The target was a bacterial DUF2190 family protein.

Target sequence: MQYASFTTGTVVTNAAGTAEVGVVIPYRARIVEVRIVDFDGIAADNTDYVDSDVTGTTGYDSRAANQGALTADTSISLTVDPANAIVAAGGNLKFVVAKGGSGKATEAAVTWFVQPIN

Starting minibinder sequence: RRPLSEVVEANRDQIARAIEEIRREAAERAGIPPDSVAPEVEDIFPSEPGRYGVIVILVDADGRRFAGSAVLDLQ

Structure prediction before any mutation:
């Protein structure tokens, strides 16, 4: 079974704003790996943070106790949530940026690597 | 697992073609002329034996950044 990838458009938010991007998957699939990249990086901060929802994962949270900082232009793996790793045909792969405190400016994209299921 | 540097060197032509294909496809999805989009950063990482993910950061003529990706089977 051939693997495939799906990459969102770029989310751009200011420090306090929220945003969402997504991509529709045309077939039933298992999420194998998910990576997030922020183009300017995000500093770890337990007060002013990003707490993002990413389909099929435990998400990205910039607090030091969680995923922590992102280095500019360097992708990291998110933890795939096995209970939510199967996506239906026509499902929406979403990247939702939420914020705590004043938040962090975000300019980022997410890529899902999947294995189609028949 | 083979060191990533060995895999990249052994497969440099295939990786270069993949990056070009990623650039063209990402520009097409964005509705931007492909000649106006350039790769800036390439991130290649192992997945399963022989299988690699590629994420490319791209920049358009206006300085806007976006990403594209592919899966490669490399020797």
């Amino acid at each position: 079974m051939q693997y495939a990838s799906f990459t969102t458009g770029t989310v751009v938010t200011n420090a306090a704003g929220t945003a969402e991007v997504g991509v529709v998957i045309p077939y039933r699939a298992r999420i194998v790996e998910v990576r997030i990249v922020d183009f300017d990086g995000i500093a770890a901060d337990n007060t002013d943070y990003v707490d993002s929802d990413v389909t099929g994962t435990t998400g990205y949270d910039s607090r030091a106790a969680n995923q922590g900082a992102l280095t500019a232009d360097t992708s990291i793996s998110l933890t795939v949530d096995p209970a939510n790793a199967i996506v239906a045909a026509g499902g929406n792969l979403k990247f939702v940026v939420a914020k705590g405190g004043s938040g962090k400016a975000t300019e980022a994209a997410v890529t899902w690597f999947v294995q189609p299921i028949n | 697992r083979r060191p990533l540097s060995e895999v990249v060197e052994a497969n440099r032509d295939q990786i270069a073609r993949a990056i070009e294909e990623i650039r063209r496809e990402a520009a097409e999805r964005a509705g931007i002329p492909p000649d106006s989009v350039a790769p800036e950063v390439e991130d290649i990482f192992p997945s399963e034996p022989g299988r690699y993910g590629v994420i490319v950061i791209l920049v358009d003529a206006d300085g806007r950044r976006f990403a594209g990706s592919a899966v490669l089977d490399l020797q």

All structures and binding effects described here were predicted by computation, and none was measured.

## Mutant 1

D43K/F45Y/A67I was strongly disfavored by the calculation relative to the starting design, which remained the template. On the binder's first strand, Asp43 had hydrogen-bonded to target Ser75; lysine lost that bond and placed a positive charge beside target Arg35. Tyr45 kept the phenylalanine's contacts with target Glu33, Arg35 and Phe113. On the third strand, Ile67 added packing against target Thr7, Val37, Phe39 and Ala109, while binder Ile55 lost target Thr111. Charge repulsion plausibly contributed to the loss.

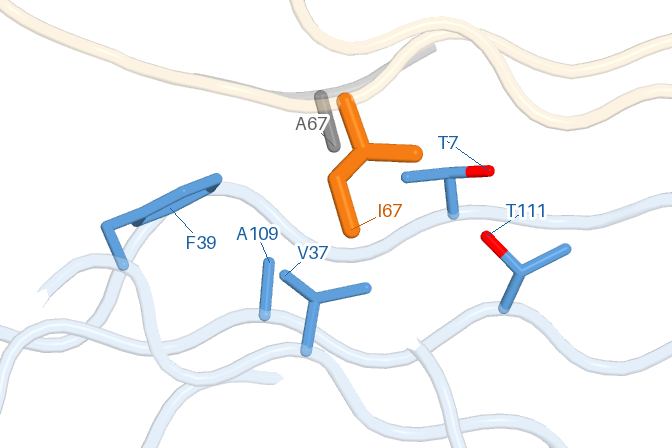
A67I beside target Thr7, Val37, Phe39 and Ala109, with the old side chain gray, the new one orange and target residues blue. These views use one predicted model apiece and draw its polar contacts as dashes; a bond that most other predictions lack is treated as absent in the text.

## Mutant 2

F45Q/P46Q/I57V/S69M had a large negative predicted effect. No reliable complex was obtained, so only the original contacts could be assessed. The mutations removed the aromatic ring at binder position 45, replaced the adjacent proline, and shortened second-strand Ile57, which had rested on target Phe39 and Asp73. They also removed the hydroxyl through which third-strand Ser69 bonded to target Ser5 and Thr7.

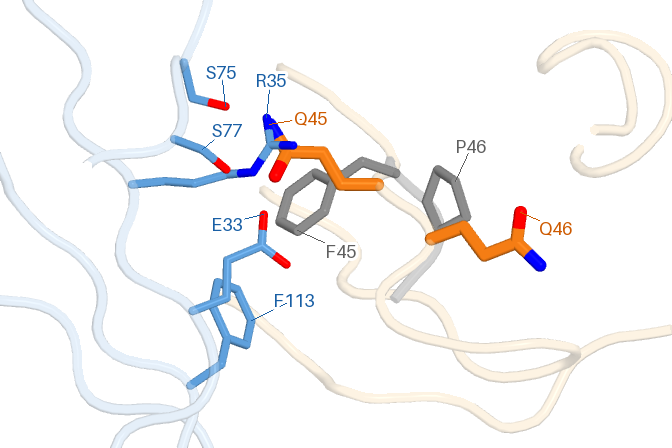
F45Q/P46Q superimposed on the template's pose, near target Glu33, Arg35 and Phe113.

## Mutant 3

The calculation strongly disfavored F45Y/E48D/I55V/A67H, and the binder's placement was again uncertain. In the template, first-strand Glu48 hydrogen-bonded to target Tyr3, and second-strand Ile55 lay against target Arg35, Thr111 and Phe113. Shortening both may have weakened these contacts, although the added hydroxyl at position 45 or the bulky histidine at 67 could also have been responsible.

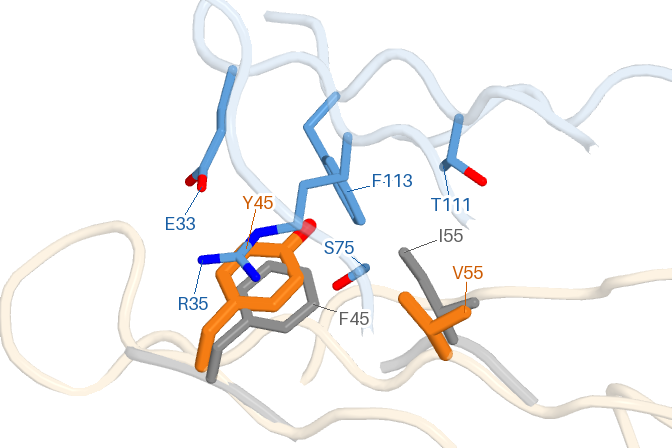
F45Y/I55V overlaid on the template's pose, with target Glu33, Arg35, Thr111 and Phe113.

## Mutant 4

For F45T/E48K/F66L/S69G, the predicted effect was strongly negative. The binder gave up the Phe45 ring and the Ser69 hydroxyl, and the charge next to target Tyr3 was reversed. Binder Phe66 had only grazed target Thr10 and Phe39. Without a dependable model of the complex, these changes could not be weighed separately.

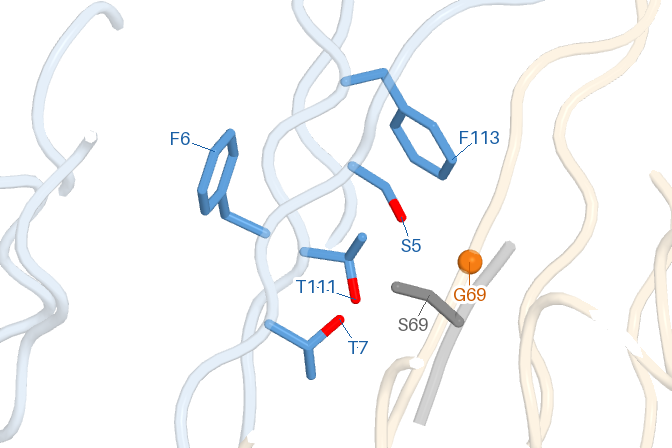
S69G near target Ser5, Thr7 and Thr111.

## Mutant 5

E40H/R65K was favored by the calculation and became the template. First-strand Glu40 had sat near the like-charged target Asp73, whereas histidine formed a hydrogen bond to it. On the third strand, Lys65 kept the arginine's backbone hydrogen bond to target Thr10 and its packing on Phe39, but traded salt bridges with target Asp40 and Glu107 for one with Asp73. Binder Ile57 also reached target Val37. Together, the two mutations appeared to turn repulsion at target Asp73 into attraction.

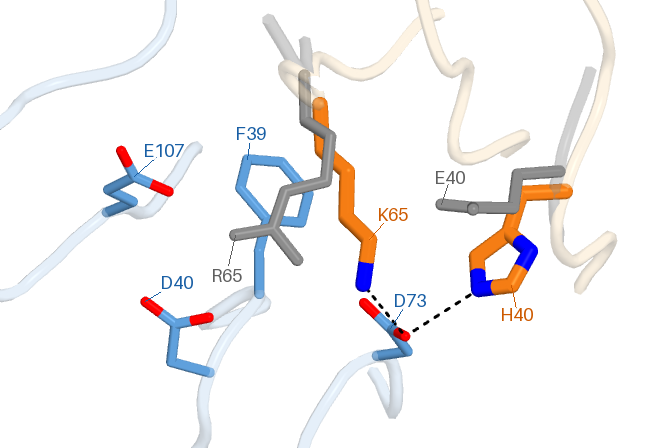
E40H/R65K among target Phe39, Asp40, Asp73 and Glu107.

## Mutant 6

H40N/I55V/I57V/F66Y produced a large negative predicted effect, with no trustworthy binding arrangement. It replaced the histidine bonded to target Asp73, added a hydroxyl at peripheral position 66, and removed one carbon from each of two second-strand isoleucines. Trimming both may have left the nonpolar center of the interface underfilled.

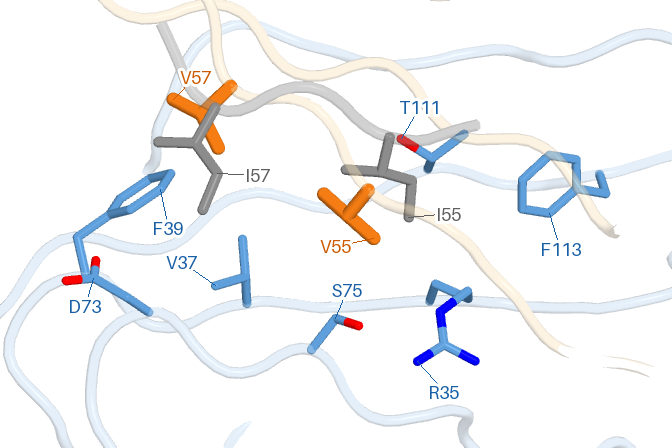
I55V/I57V facing target Arg35, Val37, Phe39, Thr111 and Phe113.

## Mutant 7

D43L/I55L was disfavored. In the template, binder Asp43 formed a salt bridge with target Arg35 as well as its hydrogen bond to Ser75, and leucine could supply neither. Leu55 kept target Arg35 and gained Val37, but no longer reached Thr111 or Phe113. The loss could therefore have reflected the missing charge, the different branching of leucine, or both.

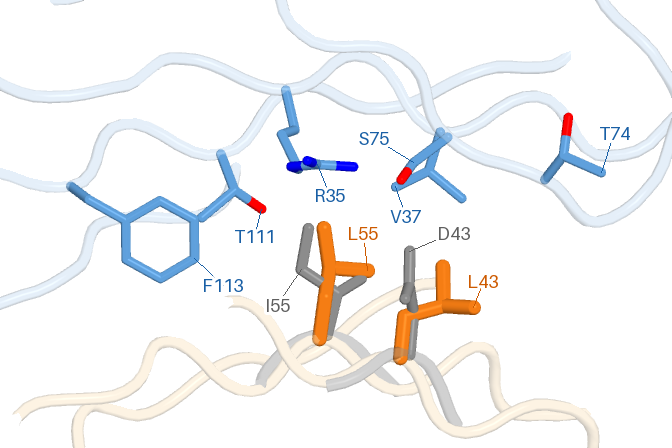
D43L/I55L with target Arg35, Val37, Ser75, Thr111 and Phe113.

## Mutant 8

The predicted effect of V54A/I57V/V59K/D73E was positive, and this mutant became the template. Binder Val57 retained target Phe39 and Asp73 but lost Val37, showing that the valine present in two unsuccessful mutants could be accommodated. Binder positions 54, 59 and 73 made little or no contact before or after mutation. Elsewhere, binder Ser47 gained packing and a hydrogen bond with target Tyr3, Glu48 lost its bond to that tyrosine, and Ala67 settled against target Phe39. The contacts offered no clear explanation for the gain.

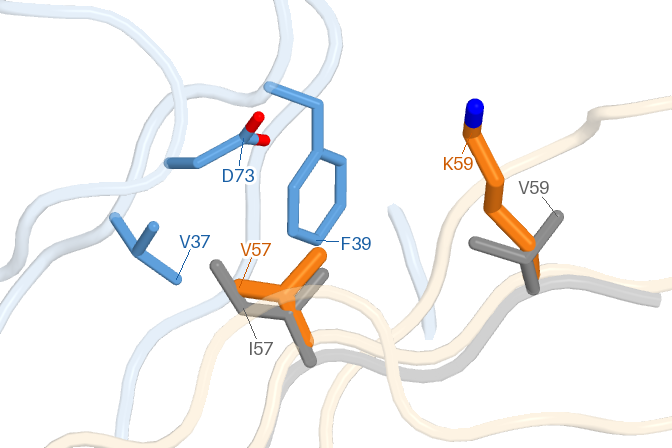
I57V/V59K shown with target Val37, Phe39 and Asp73.

## Mutant 9

K65A/G68T/S69Q was heavily disfavored by the calculation, which could not place the binder with confidence. All three mutations lay on the third strand. Alanine eliminated the salt bridge to target Asp73, threonine added bulk where glycine had skimmed target Thr7, and glutamine lengthened the side chain facing target Ser5 and Thr7. Although polar, glutamine may have been too long to reproduce the serine's hydrogen bonds.

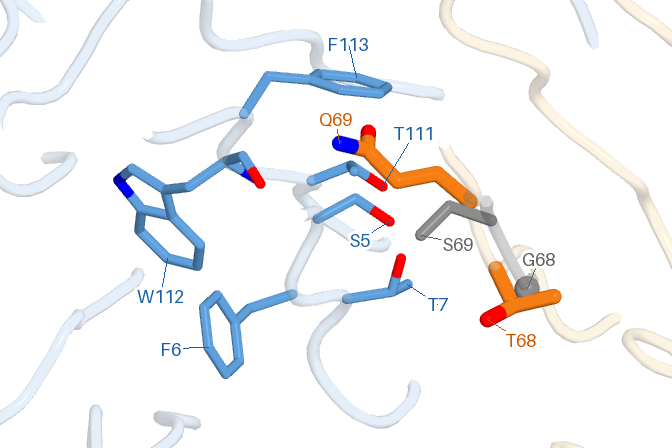
G68T/S69Q superimposed on the template's pose, opposite target Ser5, Thr7 and Thr111.

## Mutant 10

H40F/S47A/V57Q/A67V had a negative predicted effect. Binder Phe40 lay against target Phe39 instead of bonding to Asp73, and Ala47 lost the serine's hydrogen bonds to target Tyr3 and Glu33. Gln57 shifted from target Asp73 toward Val37, Val67 added contacts with target Thr7, Val37 and Ala109, and Lys65 lost its bond to the target Phe39 backbone. The extra packing apparently did not offset the lost polar interactions.

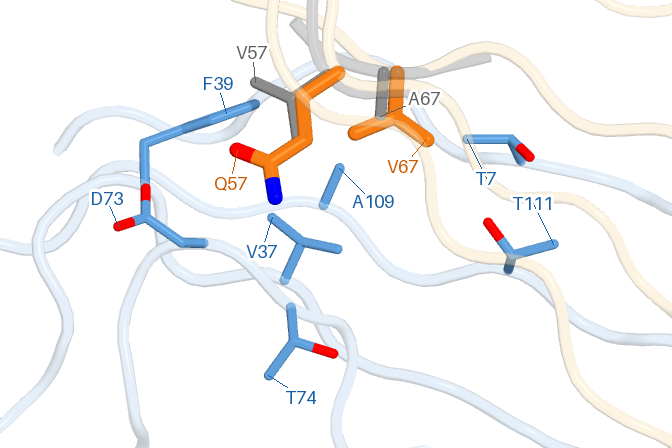
V57Q/A67V near target Thr7, Val37, Phe39, Asp73 and Ala109.

## Mutant 11

The calculation disfavored E48G/V57K by a wide margin. Glycine removed the packing of binder Glu48 on target Tyr3. Lys57 contacted target Val37 and Phe39 and hydrogen-bonded to the Asp73 backbone, but binder Lys65 switched its salt bridge from target Asp73 to Asp40 and lost its bond to the Phe39 backbone. The new lysine may have displaced the existing one while bringing charge into a largely nonpolar patch.

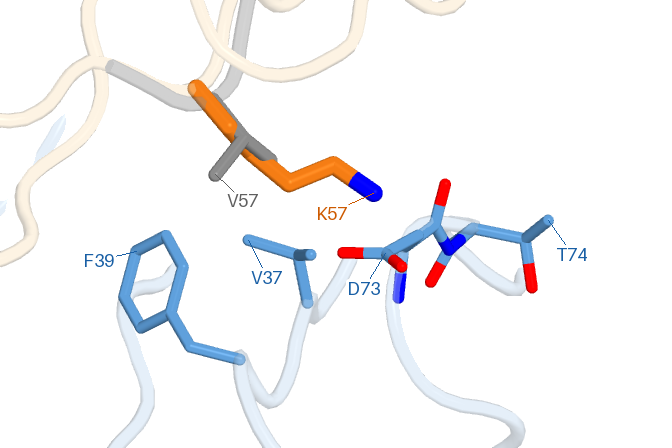
V57K beside target Val37, Phe39 and Asp73.

## Mutant 12

V41M/E42V/S47L, all on the first strand, was favored and was carried forward as the template. Binder Leu47 exchanged the serine's hydrogen bonds for packing against target Tyr3, Glu33 and Phe113. Met41 rested on target Asp73 as valine had, and position 42 remained out of contact. Binder Asp43 gained a bond to the target Ser75 backbone and Glu48 regained its bond to Tyr3, while Ala67 lost Phe39. Nonpolar contact with the two aromatic rings was a plausible source of the gain, though S47L was not tested alone.

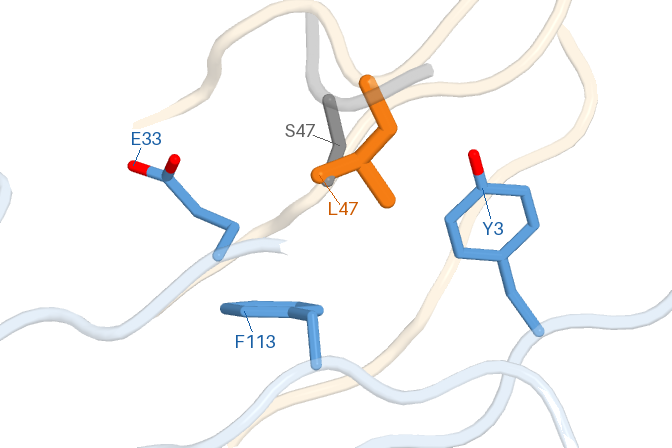
S47L with target Tyr3, Glu33 and Phe113.

## Mutant 13

A large negative effect was predicted for L47R/V71K. Binder Arg47 kept only target Tyr3, and third-strand Lys71 exchanged the valine's contacts with target Ala4 and Phe113 for Gln2. Both positions thus lost Phe113, and binder Glu48 disengaged from Tyr3. Despite some added packing elsewhere, two long cationic side chains seemed poorly suited to this aromatic patch.

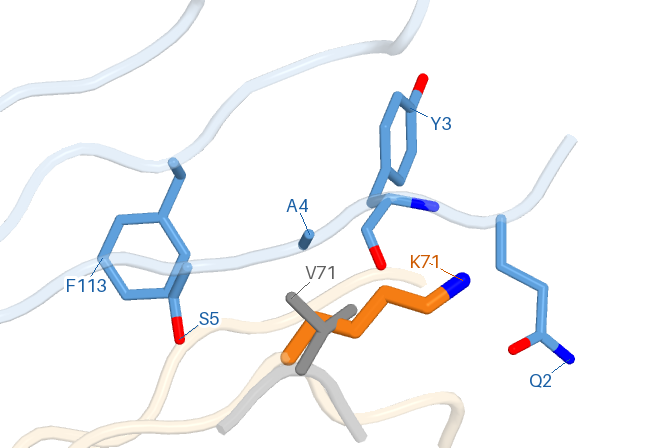
L47R and its neighbors aside, V71K is shown with target Gln2, Tyr3, Ala4 and Phe113.

## Mutant 14

L47F/R51W was essentially neutral in the calculation, and the template was retained. Binder Phe47 preserved the leucine's contacts and added target Val32. On the second strand, Trp51 lost the arginine's hydrogen bond to the target Met1 backbone but lay against Gln2 and Tyr3. Binder Glu48 lost its bond to Tyr3. Large hydrophobic residues appeared to be tolerated here, without net benefit.

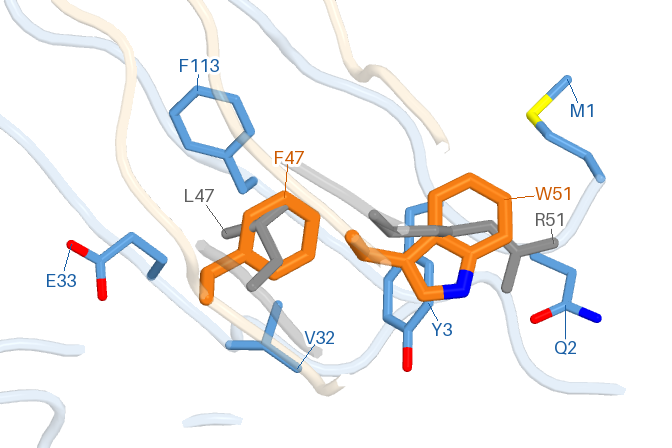
L47F/R51W around target Met1, Gln2, Tyr3, Val32 and Phe113.

## Mutant 15

For D43T/L47A/E48D/G53A, the predicted effect was negative. Binder Thr43 lost the salt bridge to target Arg35 and both hydrogen bonds to Ser75, and Ala47 no longer made steady contact. Asp48 still bonded to target Tyr3, and second-strand Ala53 added packing on target Phe113. The losses at positions 43 and 47 offered the likeliest explanation.

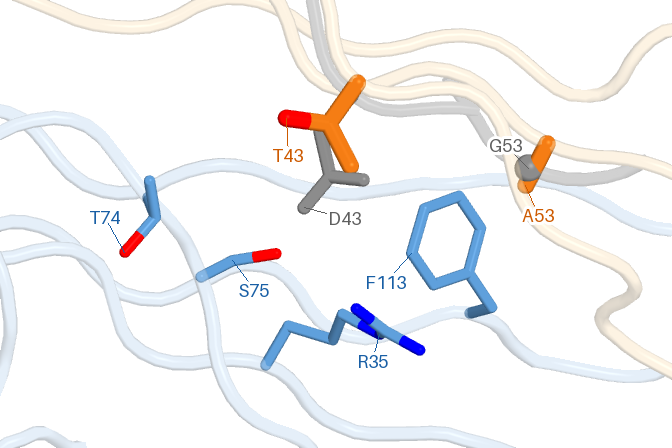
D43T/G53A with target Arg35, Ser75 and Phe113.

## Mutant 16

E48G/A54I/S69L was strongly disfavored by the calculation. Binder Gly48 lost the hydrogen bond and most contact with target Tyr3, although the Leu47 backbone gained a bond to that residue. Ile54, like alanine, scarcely met target Phe113. Leu69 lay against target Ser5, Thr7 and Thr111 but could not hydrogen-bond to their hydroxyls, which may have left them covered and without partners.

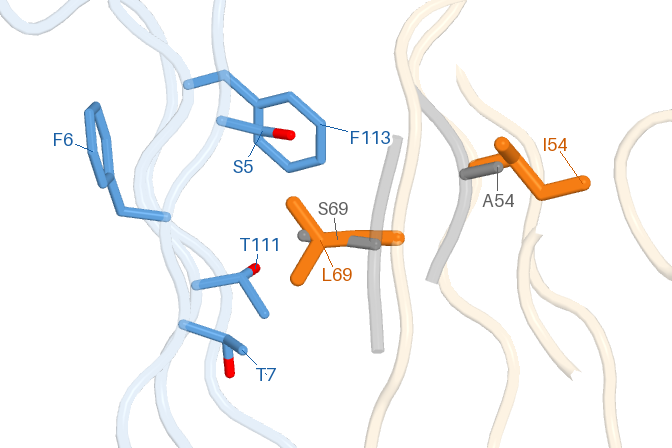
A54I/S69L near target Ser5, Thr7, Thr111 and Phe113.

## Mutant 17

M41N/A54E/G68N had no appreciable predicted effect and was not carried forward. Binder Asn41 replaced the methionine's packing with a hydrogen bond to the target Asp73 backbone, while Glu54 and Asn68 remained marginal to the interface. Binder Asp43 lost its salt bridge to target Arg35, and Ala67 regained Phe39. These gains and losses may have balanced.

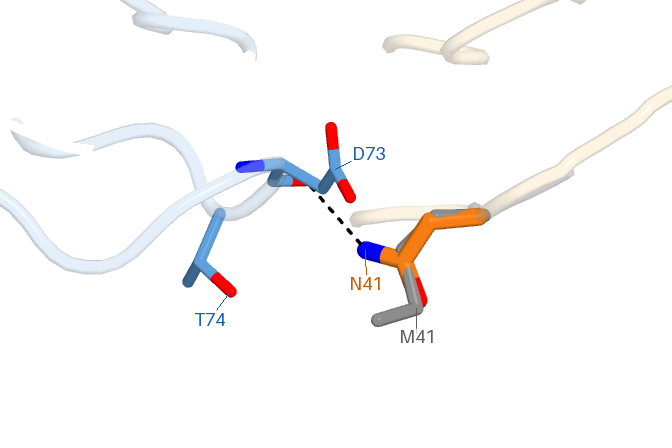
M41N beside target Asp73 and Thr74.

## Final design and target preferences

Mutant 12 was the best design overall, combining E40H/R65K, V54A/I57V/V59K/D73E and V41M/E42V/S47L. The calculation favored it strongly over the starting design and modelled its interface with confidence.

Final sequence: RRPLSEVVEANRDQIARAIEEIRREAAERAGIPPDSVAPHMVDIFPLEPGRYGAIVVLKDADGRKFAGSAVLELQ

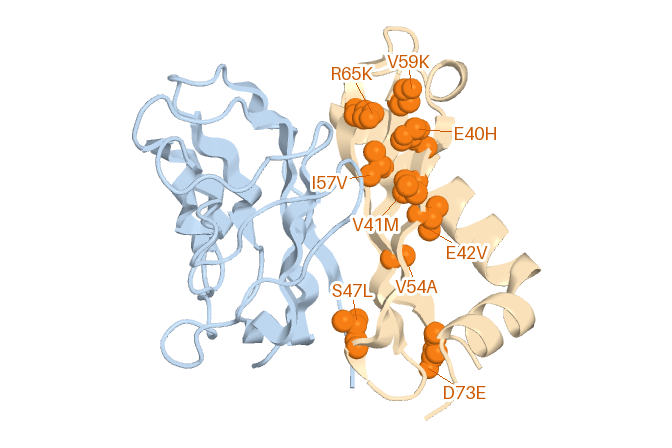
The final complex, with the target pale blue, the binder pale orange and side chains differing from the start as orange spheres.

Because mutations were always tested in groups, preferences at single positions remained inferences. The predictions favored hydrophobic coverage of target Tyr3 and Phe113 by binder Phe45, Ile55, Val71 and a leucine or phenylalanine at 47, with valine or isoleucine at 57 against target Phe39. Around this core, they favored matched polar partners: binder Asp43 for target Arg35 and Ser75, His40 and Lys65 for target Asp73, Glu48 for target Tyr3, and the small hydroxyl-bearing Ser69 for target Ser5 and Thr7. Binder positions 41, 51 and 54 tolerated more variety.

The predictions argued against like charges beside target Arg35 or Asp73, and against lysine or arginine at binder positions 47, 57 and 71. Every mutant that enlarged binder Ala67, or replaced Asp43, Phe45, Glu48, Ile55 or Ser69, was disfavored, including those that gained packing contacts.